An antibody approaching this site had to cover two kinds of surface at once: a helix that mixed greasy side chains with charged ones, and neighbouring strands that offered backbone groups for hydrogen bonding. The target was a DUF2188 domain-containing protein from Rhodanobacteraceae, and the binder was an antibody Fv. All structures and binding outcomes here were computed, not measured.

Target sequence: MQRTILYVPFNASAHGQWTLRRNADLVGQFPTRDDAMRHALALITSIQNLPGHEVAIKVEEEDGVWRLA

Starting binder: VH: QVQLVQSGGEVKKPGASVKVSCKASGYTSTYGYISWVRQAPGQGLEWMGWIIPYYGVTNYEQKFQGRVTMTTDTSTGTAYMELRSLTSDDTAVYYCARRELFYTEDDDGYLVPVWGQGTTVTVSS VL: DIQLTQSPDSLAVSLGERATINCKSSQSVYSSIRDKNVLAWYQQKPGQPPKLLIYWASNRASGVPDRFSGSGSGTDFTLTISSLQAEDVAVYYCQQDYDLKWTFGGGTKVDIK

The two are predicted to dock like this:
């Protein structure tokens, strides 16, 4: 069983980028949370078809709480 | 309370296309997704795919890839499912169902879908 | 892809008796990320959309009577109606979305004997 968690941390920086991580690896930087989320959702549709893979998205809210998809 | 109202039944000839609408009314969160599920007469439930309206991301069941297109009109809160190149095997009731995308331990909405009333599509020569 | 196989295809049970429906998945639907078996049970009556009864294998949805219970893990799951009532005549479906696809079992028709 392989696990892939796509993380979209909250970007507290006014000038920073929203990031997307695949497990520990940085895989993208985006100007908006929506762009990062759109990329994450596209990735899960391709990953879900791989044998023996489990995939989920975790999104950090402004208050530091993570939501799971 | 969210309600889903679907378009009325349709009769189509083989080779035609059908486009079924599914309009959400009431409060909905940004992070919902809509599945389309059909049921042929006397048969079980068959998932066709889902769309996440806010992001425009789709996930189609392999059987329908190339024949189905799912879209949304966010200004009206309406989702659409178009099925092309119809055959008599496509005769079914077509349902839309909406569920929350993100899970929290405190939110039952994530796990309980709201279903539309169904749209009967009949394909006959 | 994950397949769900229900058994039996139909059953007849006397009022007040136990009905047992089985669902077997072709691979595990246990999510280690979520620590849940991503398996649901639906009830469908003629002319109606499906109604969720059980989620995460064993959790009853709000408003579902206590006589409905789910059990199992991994690949083998069971829906039990402990004391069948007249209003429980319906078709029952198991469903998974572990792989982000809604897969339904073939359905089990429950009738009164």

Numbering runs sequentially along each chain, not by an antibody scheme. Binder residues are labelled heavy-chain or light-chain, and unlabelled residues are the target's. Initially, heavy-chain CDR-H2 lay along the helix from Asp34 to Thr45, CDR-H3 reached the strand around Leu68, light-chain CDR-L1 gathered around Glu54, and CDR-L3 met Ile44 and Gln48.

The first mutant, light-chain Arg34Phe with light-chain Leu100Phe, was predicted to bind more strongly than the starting design. In CDR-L1, the arginine's salt bridge to Glu54 and hydrogen bond to the Ala69 backbone disappeared, while the new ring still lay against Leu68. In CDR-L3, light-chain Phe100 kept the leucine's contacts with Ile44 and Gln48 and added Val55. Extra nonpolar packing may have outweighed the lost polar bonds, though this pair alone could not apportion the credit. Both replacements entered the running best.

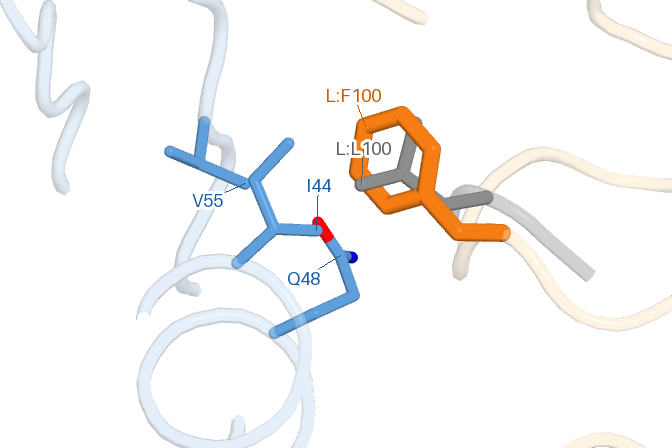
Light-chain Leu100Phe beside Ile44, Gln48 and Val55, with the old side chain gray, the new one orange and target residues blue. Each close-up shows one of several predicted models, with close polar atoms joined by dashes; only those that persist from model to model count as bonds in the text.

The binder bearing heavy-chain Tyr31Arg and Tyr103Pro was predicted to stick far worse than the running best. The CDR-H1 arginine traded the tyrosine's packing on Arg67 for a salt bridge to Asp34. In CDR-H3, the proline only grazed Arg67 and Leu68, losing a backbone-to-backbone hydrogen bond with Leu68. Proline lacks an amide hydrogen and constrains a loop, making it a plausible culprit, but either replacement could have hurt.

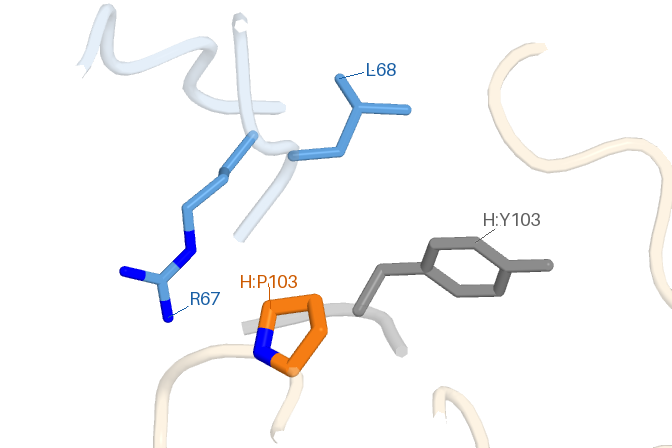
Heavy-chain Tyr103Pro with Arg67 and Leu68.

With light-chain Phe100Ser, predicted engagement of the target waned sharply. The ring had covered Ile44, Gln48 and Val55, whereas the serine mutant could not be placed with confidence. A small polar side chain presumably left this largely greasy patch uncovered.

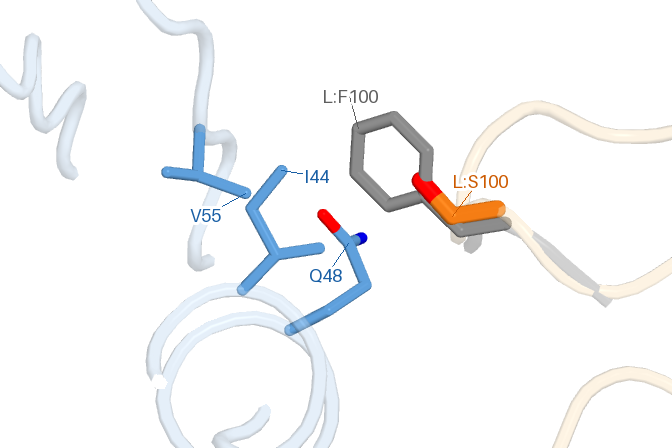
Light-chain Phe100Ser, overlaid on the earlier pose, with Ile44, Gln48 and Val55.

When heavy-chain Tyr31Trp was made, the binder was expected to bind much worse. The larger ring left Arg67 and settled against Arg33 and Met37. Arginine at this position had also abandoned Arg67, so that contact may have mattered more than those replacing it.

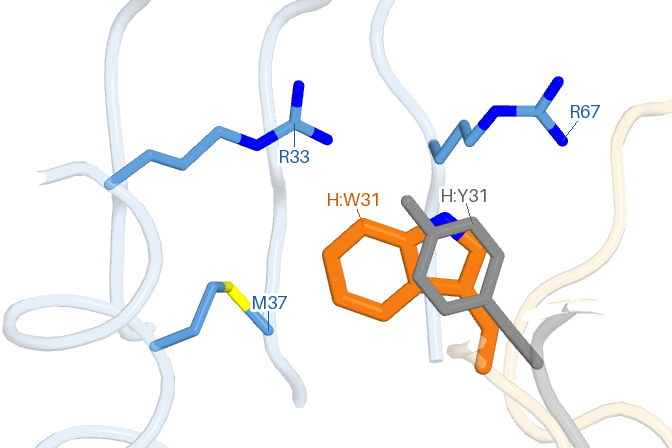
Heavy-chain Tyr31Trp with Arg33, Met37 and Arg67.

The complex formed with light-chain Lys101His was computed to be tighter than with the running best. This CDR-L3 lysine had only brushed Asn49, and the histidine only brushed Gln48, so the benefit was probably indirect. Heavy-chain Tyr110 and light-chain Phe100 now reached Ala69, and light-chain Gln27 hydrogen-bonded to the Gly52 backbone. Meanwhile, light-chain Phe100 left Gln48, and light-chain Ile33 lost contact with Ala56 and a backbone bond to Glu54. This mutant became the running best.

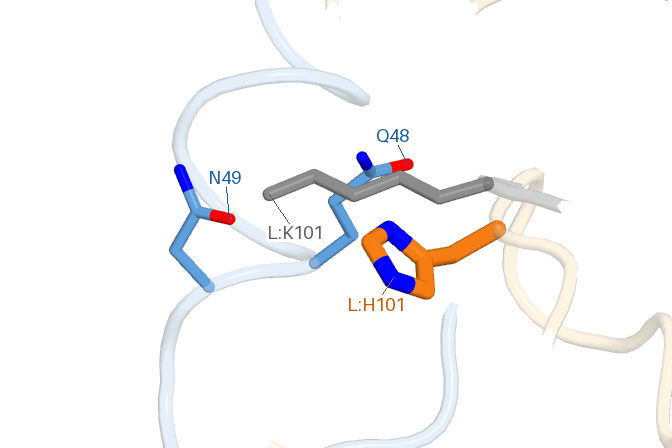
Light-chain Lys101His with Gln48 and Asn49.

As for heavy-chain Val57Phe, the mutant was predicted to bind far more loosely. The CDR-H2 valine had rested on Arg38 and Leu41. Phenylalanine kept both and added Ala42, but the binder shifted, and heavy-chain Tyr55 lost its backbone hydrogen bond to Arg38. The ring was probably too bulky to sit against the helix without displacing its neighbours.

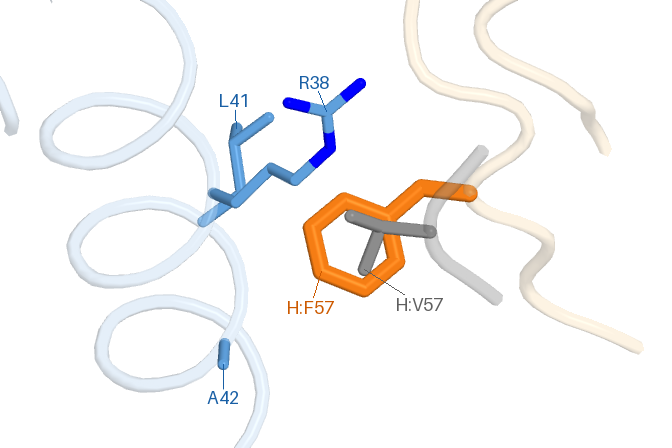
Heavy-chain Val57Phe with Arg38, Leu41 and Ala42.

The heavy-chain Tyr55Phe mutant was expected to bind much less strongly. Its CDR-H2 ring still covered Asp34, Met37, Arg38 and Leu41, but the backbone hydrogen bond to Arg38 vanished, as did the contact between heavy-chain Val57 and Arg38. Since only a hydroxyl had been removed, that group apparently helped seat the loop on the helix.

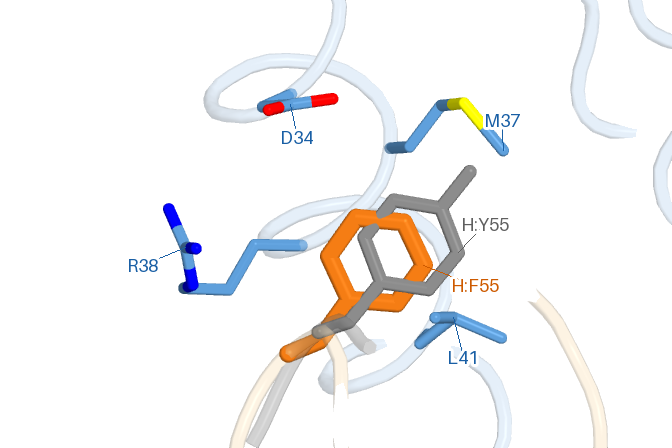
Heavy-chain Tyr55Phe with Asp34, Met37, Arg38 and Leu41.

The binder carrying heavy-chain Tyr103Pro and light-chain Ser31Asp was modelled as sticking far worse, with no reliable placement on the target. The tyrosine had bonded to the Leu68 backbone, and the CDR-L1 serine to Glu54. Proline may have disrupted the first bond, while aspartate would have put a negative charge beside a glutamate. Their effects could not be separated.

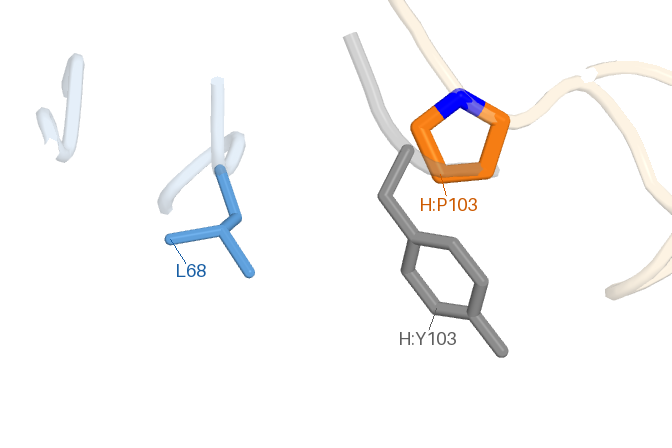
Heavy-chain Tyr103Pro, overlaid on the earlier pose, with Leu68.

Computed engagement fell steeply with heavy-chain Val57Ala. Alanine still touched Leu41 but no longer reached Arg38, and both heavy-chain Tyr110 and light-chain Phe100 lost Ala69. Taken with the phenylalanine result, this suggested a closely sized space against the helix, which alanine underfilled.

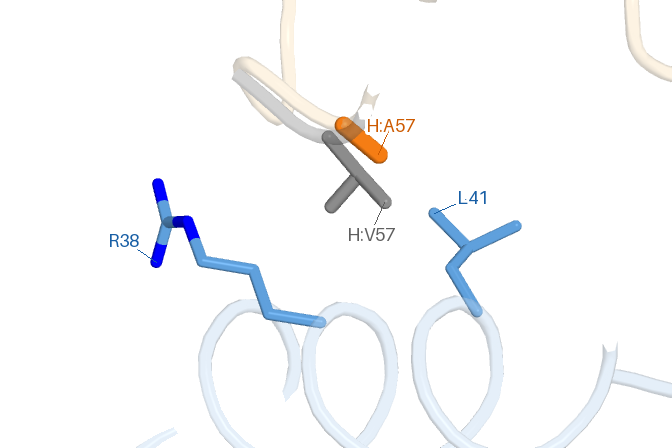
Heavy-chain Val57Ala with Arg38 and Leu41.

With heavy-chain Phe102Met and light-chain Ile33Arg made together, the binder was expected to bind far worse, and its position became uncertain. The CDR-H3 phenylalanine had spanned Met37, Val59, Arg67 and Ala69, linking helix and strands, while the CDR-L1 isoleucine had lain against Arg3, Glu54 and Leu68. Losing the broad ring, bringing a positive charge near Arg3, or both could have been responsible.

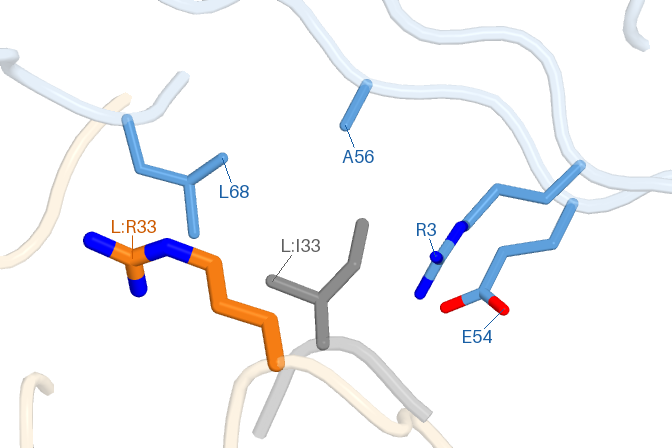
Light-chain Ile33Arg, overlaid on the earlier pose, with Arg3, Glu54, Ala56 and Leu68.

The complex with heavy-chain Leu101Met and light-chain His101Lys was predicted to be looser. The CDR-H3 methionine kept the leucine's contact with Ala69 and added Leu41, while the restored lysine again skimmed Asn49. The contacts that heavy-chain Tyr110 and light-chain Gln27 had gained with the histidine disappeared. That pointed toward the reversion, although methionine was never tested alone.

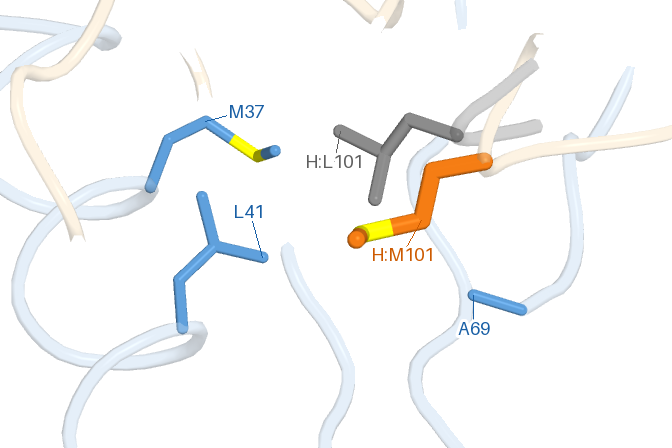
Heavy-chain Leu101Met with Met37, Leu41 and Ala69.

For heavy-chain Tyr54Phe with Val57Ile, the prediction was much looser binding. In CDR-H2, phenylalanine still lay against Asp34 but had no hydroxyl to hydrogen-bond with it. Isoleucine kept Leu41 and lost Arg38, and several contacts with Ala69 also went. Either the missing bond or a poor fit of the longer side chain could have unsettled the interface.

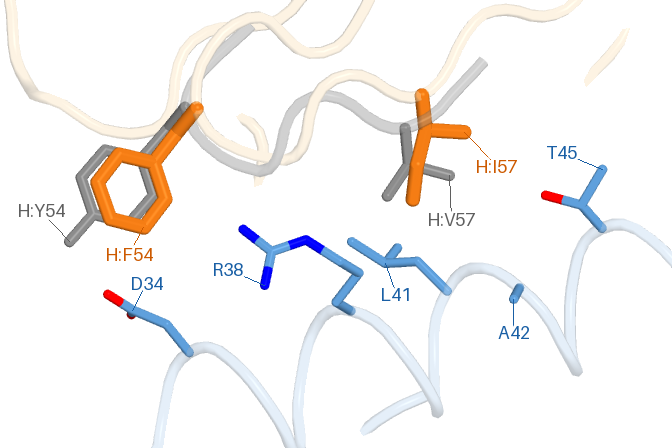
Heavy-chain Val57Ile and Tyr54Phe with Asp34, Arg38, Leu41, Ala42 and Thr45.

The mutant combining light-chain Ser31Arg and His101Phe was computed to bind less strongly. Despite its complementary charge, arginine formed no salt bridge with Glu54, exchanging the serine's bond to that residue for bonds to the Val55 and Ala69 backbones. Phenylalanine, like histidine, hardly touched Gln48. The lost Glu54 bond may have mattered, but neither replacement was isolated.

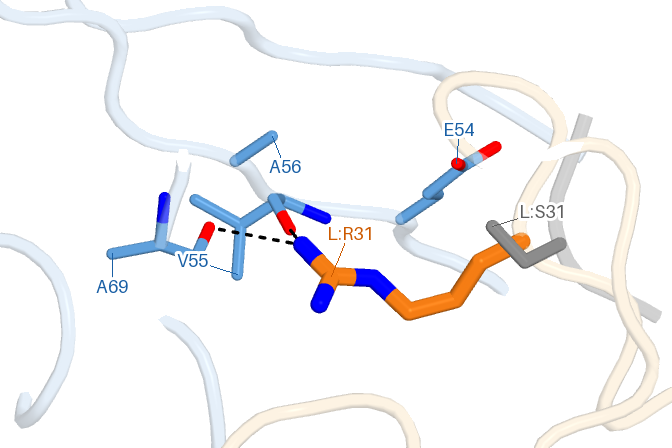
Light-chain Ser31Arg with Glu54, Val55, Ala56 and Ala69.

The binder bearing light-chain Phe100Leu was predicted to stick far worse. Phenylalanine had bridged Ile44 and Ala69, whereas leucine returned to Ile44, Gln48 and Val55. Heavy-chain Tyr110 also lost Ala69. This single reversion, together with the serine result, suggested that the site preferred a large aromatic surface, and that the ring had contributed to the first mutant's gain.

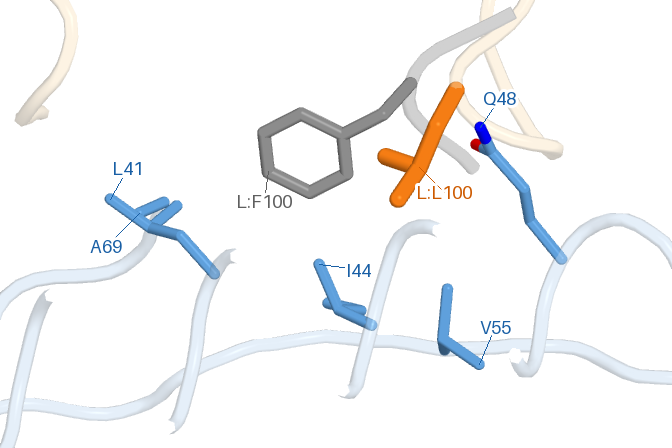
Light-chain Phe100Leu with Leu41, Ile44, Gln48, Val55 and Ala69.

Modelled engagement weakened with heavy-chain Tyr103Val. The backbone bond to Leu68 survived, but heavy-chain Tyr110 lost Ala69, and light-chain Ser32 lost a hydrogen bond to Glu54 as light-chain Tyr98 gained one. Keeping the backbone pairing was evidently not enough, perhaps because the tyrosine ring also supported the surrounding loops.

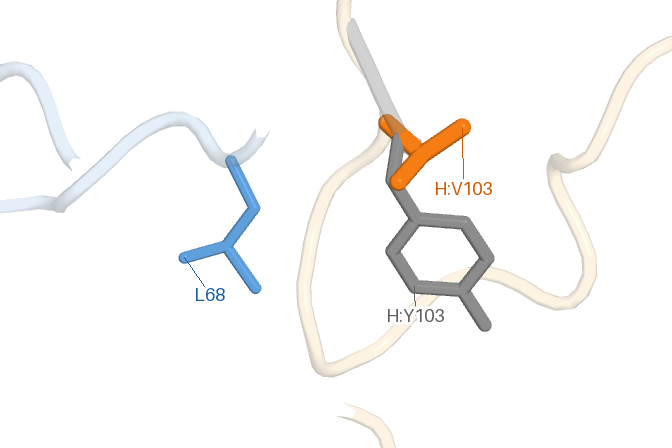
Heavy-chain Tyr103Val with Leu68.

Once light-chain Phe34Tyr was made, the binder was expected to bind worse. The ring stayed on Leu68 and gained a hydrogen bond to the Ala69 backbone, like the original arginine's, while heavy-chain Tyr110 lost Ala69. A new hydrogen bond must repay the cost of shedding water, and this one may not have.

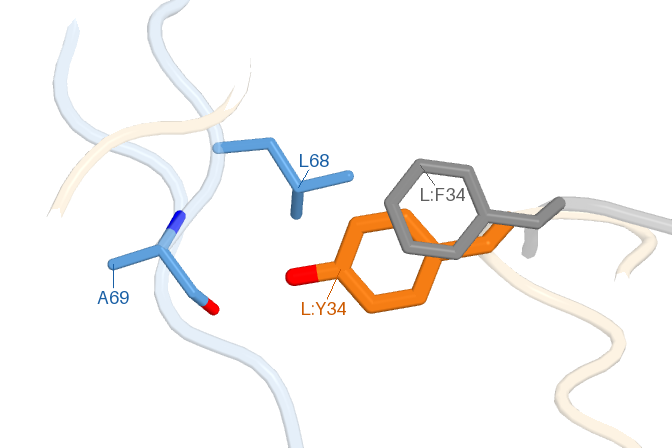
Light-chain Phe34Tyr with Leu68 and Ala69.

The complex with heavy-chain Tyr103Arg was modelled as looser than with the running best. Like valine, arginine preserved the backbone bond to Leu68, yet heavy-chain Tyr110 again lost Ala69. The local contacts did not explain the decline, though it fitted an indirect role for the tyrosine ring.

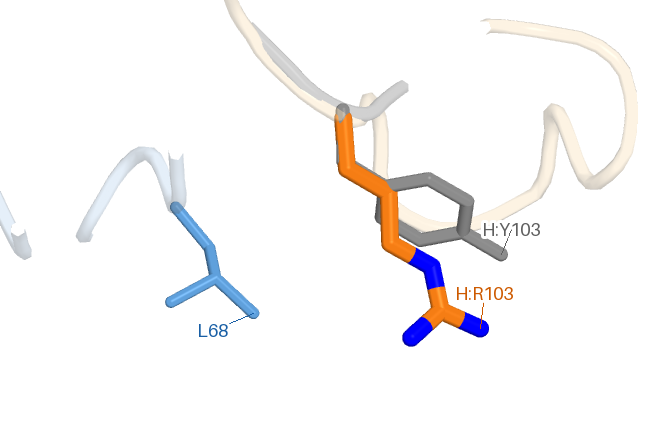
Heavy-chain Tyr103Arg with Leu68.

As for heavy-chain Tyr110His, the mutant was predicted to bind far more loosely. The CDR-H3 tyrosine had rested on Ala69, but histidine made no lasting contact with the target, and heavy-chain Val57 lost Arg38. The smaller, more polar ring probably could not reach or cover the target's terminal alanine.

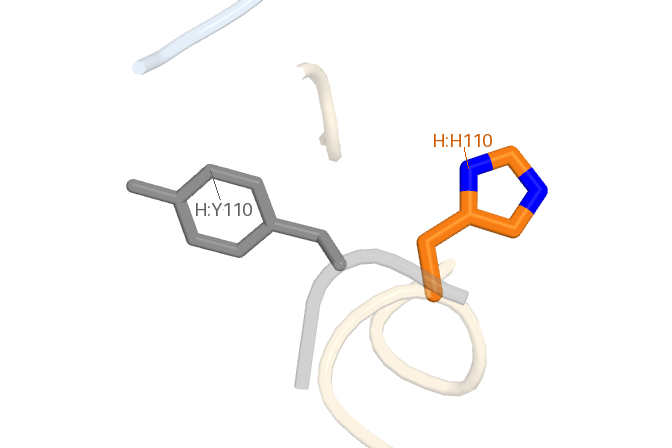
Heavy-chain Tyr110His, with the earlier binder overlaid on the new pose and no target residue near enough to draw.

The best design overall carried light-chain Arg34Phe, Leu100Phe and Lys101His, with the heavy chain unchanged. It had a confidently modelled interface and was predicted to bind far better than the starting design.

Final binder: VH: QVQLVQSGGEVKKPGASVKVSCKASGYTSTYGYISWVRQAPGQGLEWMGWIIPYYGVTNYEQKFQGRVTMTTDTSTGTAYMELRSLTSDDTAVYYCARRELFYTEDDDGYLVPVWGQGTTVTVSS VL: DIQLTQSPDSLAVSLGERATINCKSSQSVYSSIFDKNVLAWYQQKPGQPPKLLIYWASNRASGVPDRFSGSGSGTDFTLTISSLQAEDVAVYYCQQDYDFHWTFGGGTKVDIK

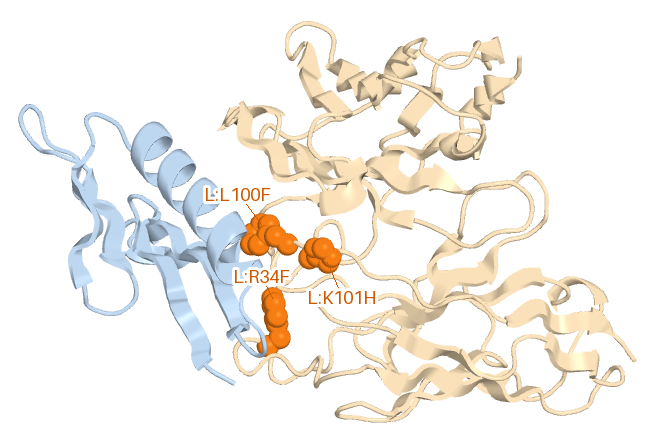
The whole final complex, with the target pale blue, the binder pale orange and side chains that differ from the start as orange spheres.

Along the helix, the predictions favored tyrosine at heavy-chain 55, a compact valine at heavy-chain 57 against Arg38 and Leu41, and phenylalanine at light-chain 100 between Ile44 and Ala69. On the strands, they favored tyrosine at heavy-chain 103, backbone-paired with Leu68, tyrosine at heavy-chain 110 against Ala69, and phenylalanine over tyrosine at light-chain 34. Tyrosine at heavy-chain 31 and histidine at light-chain 101 were also preferred, probably indirectly in the histidine's case.

Changed only in pairs, and so less certain, were heavy-chain Tyr54, which hydrogen-bonded to Asp34, the nonpolar heavy-chain Leu101 and Phe102 and light-chain Ile33, and light-chain Ser31, which bonded to Glu54. The predictions argued against resizing heavy-chain Val57, removing the CDR-H2 tyrosine hydroxyls, shrinking the interface's aromatic rings, or placing proline at heavy-chain 103. They favored close fit and nonpolar cover, and an added salt bridge or hydrogen bond did not guarantee a gain.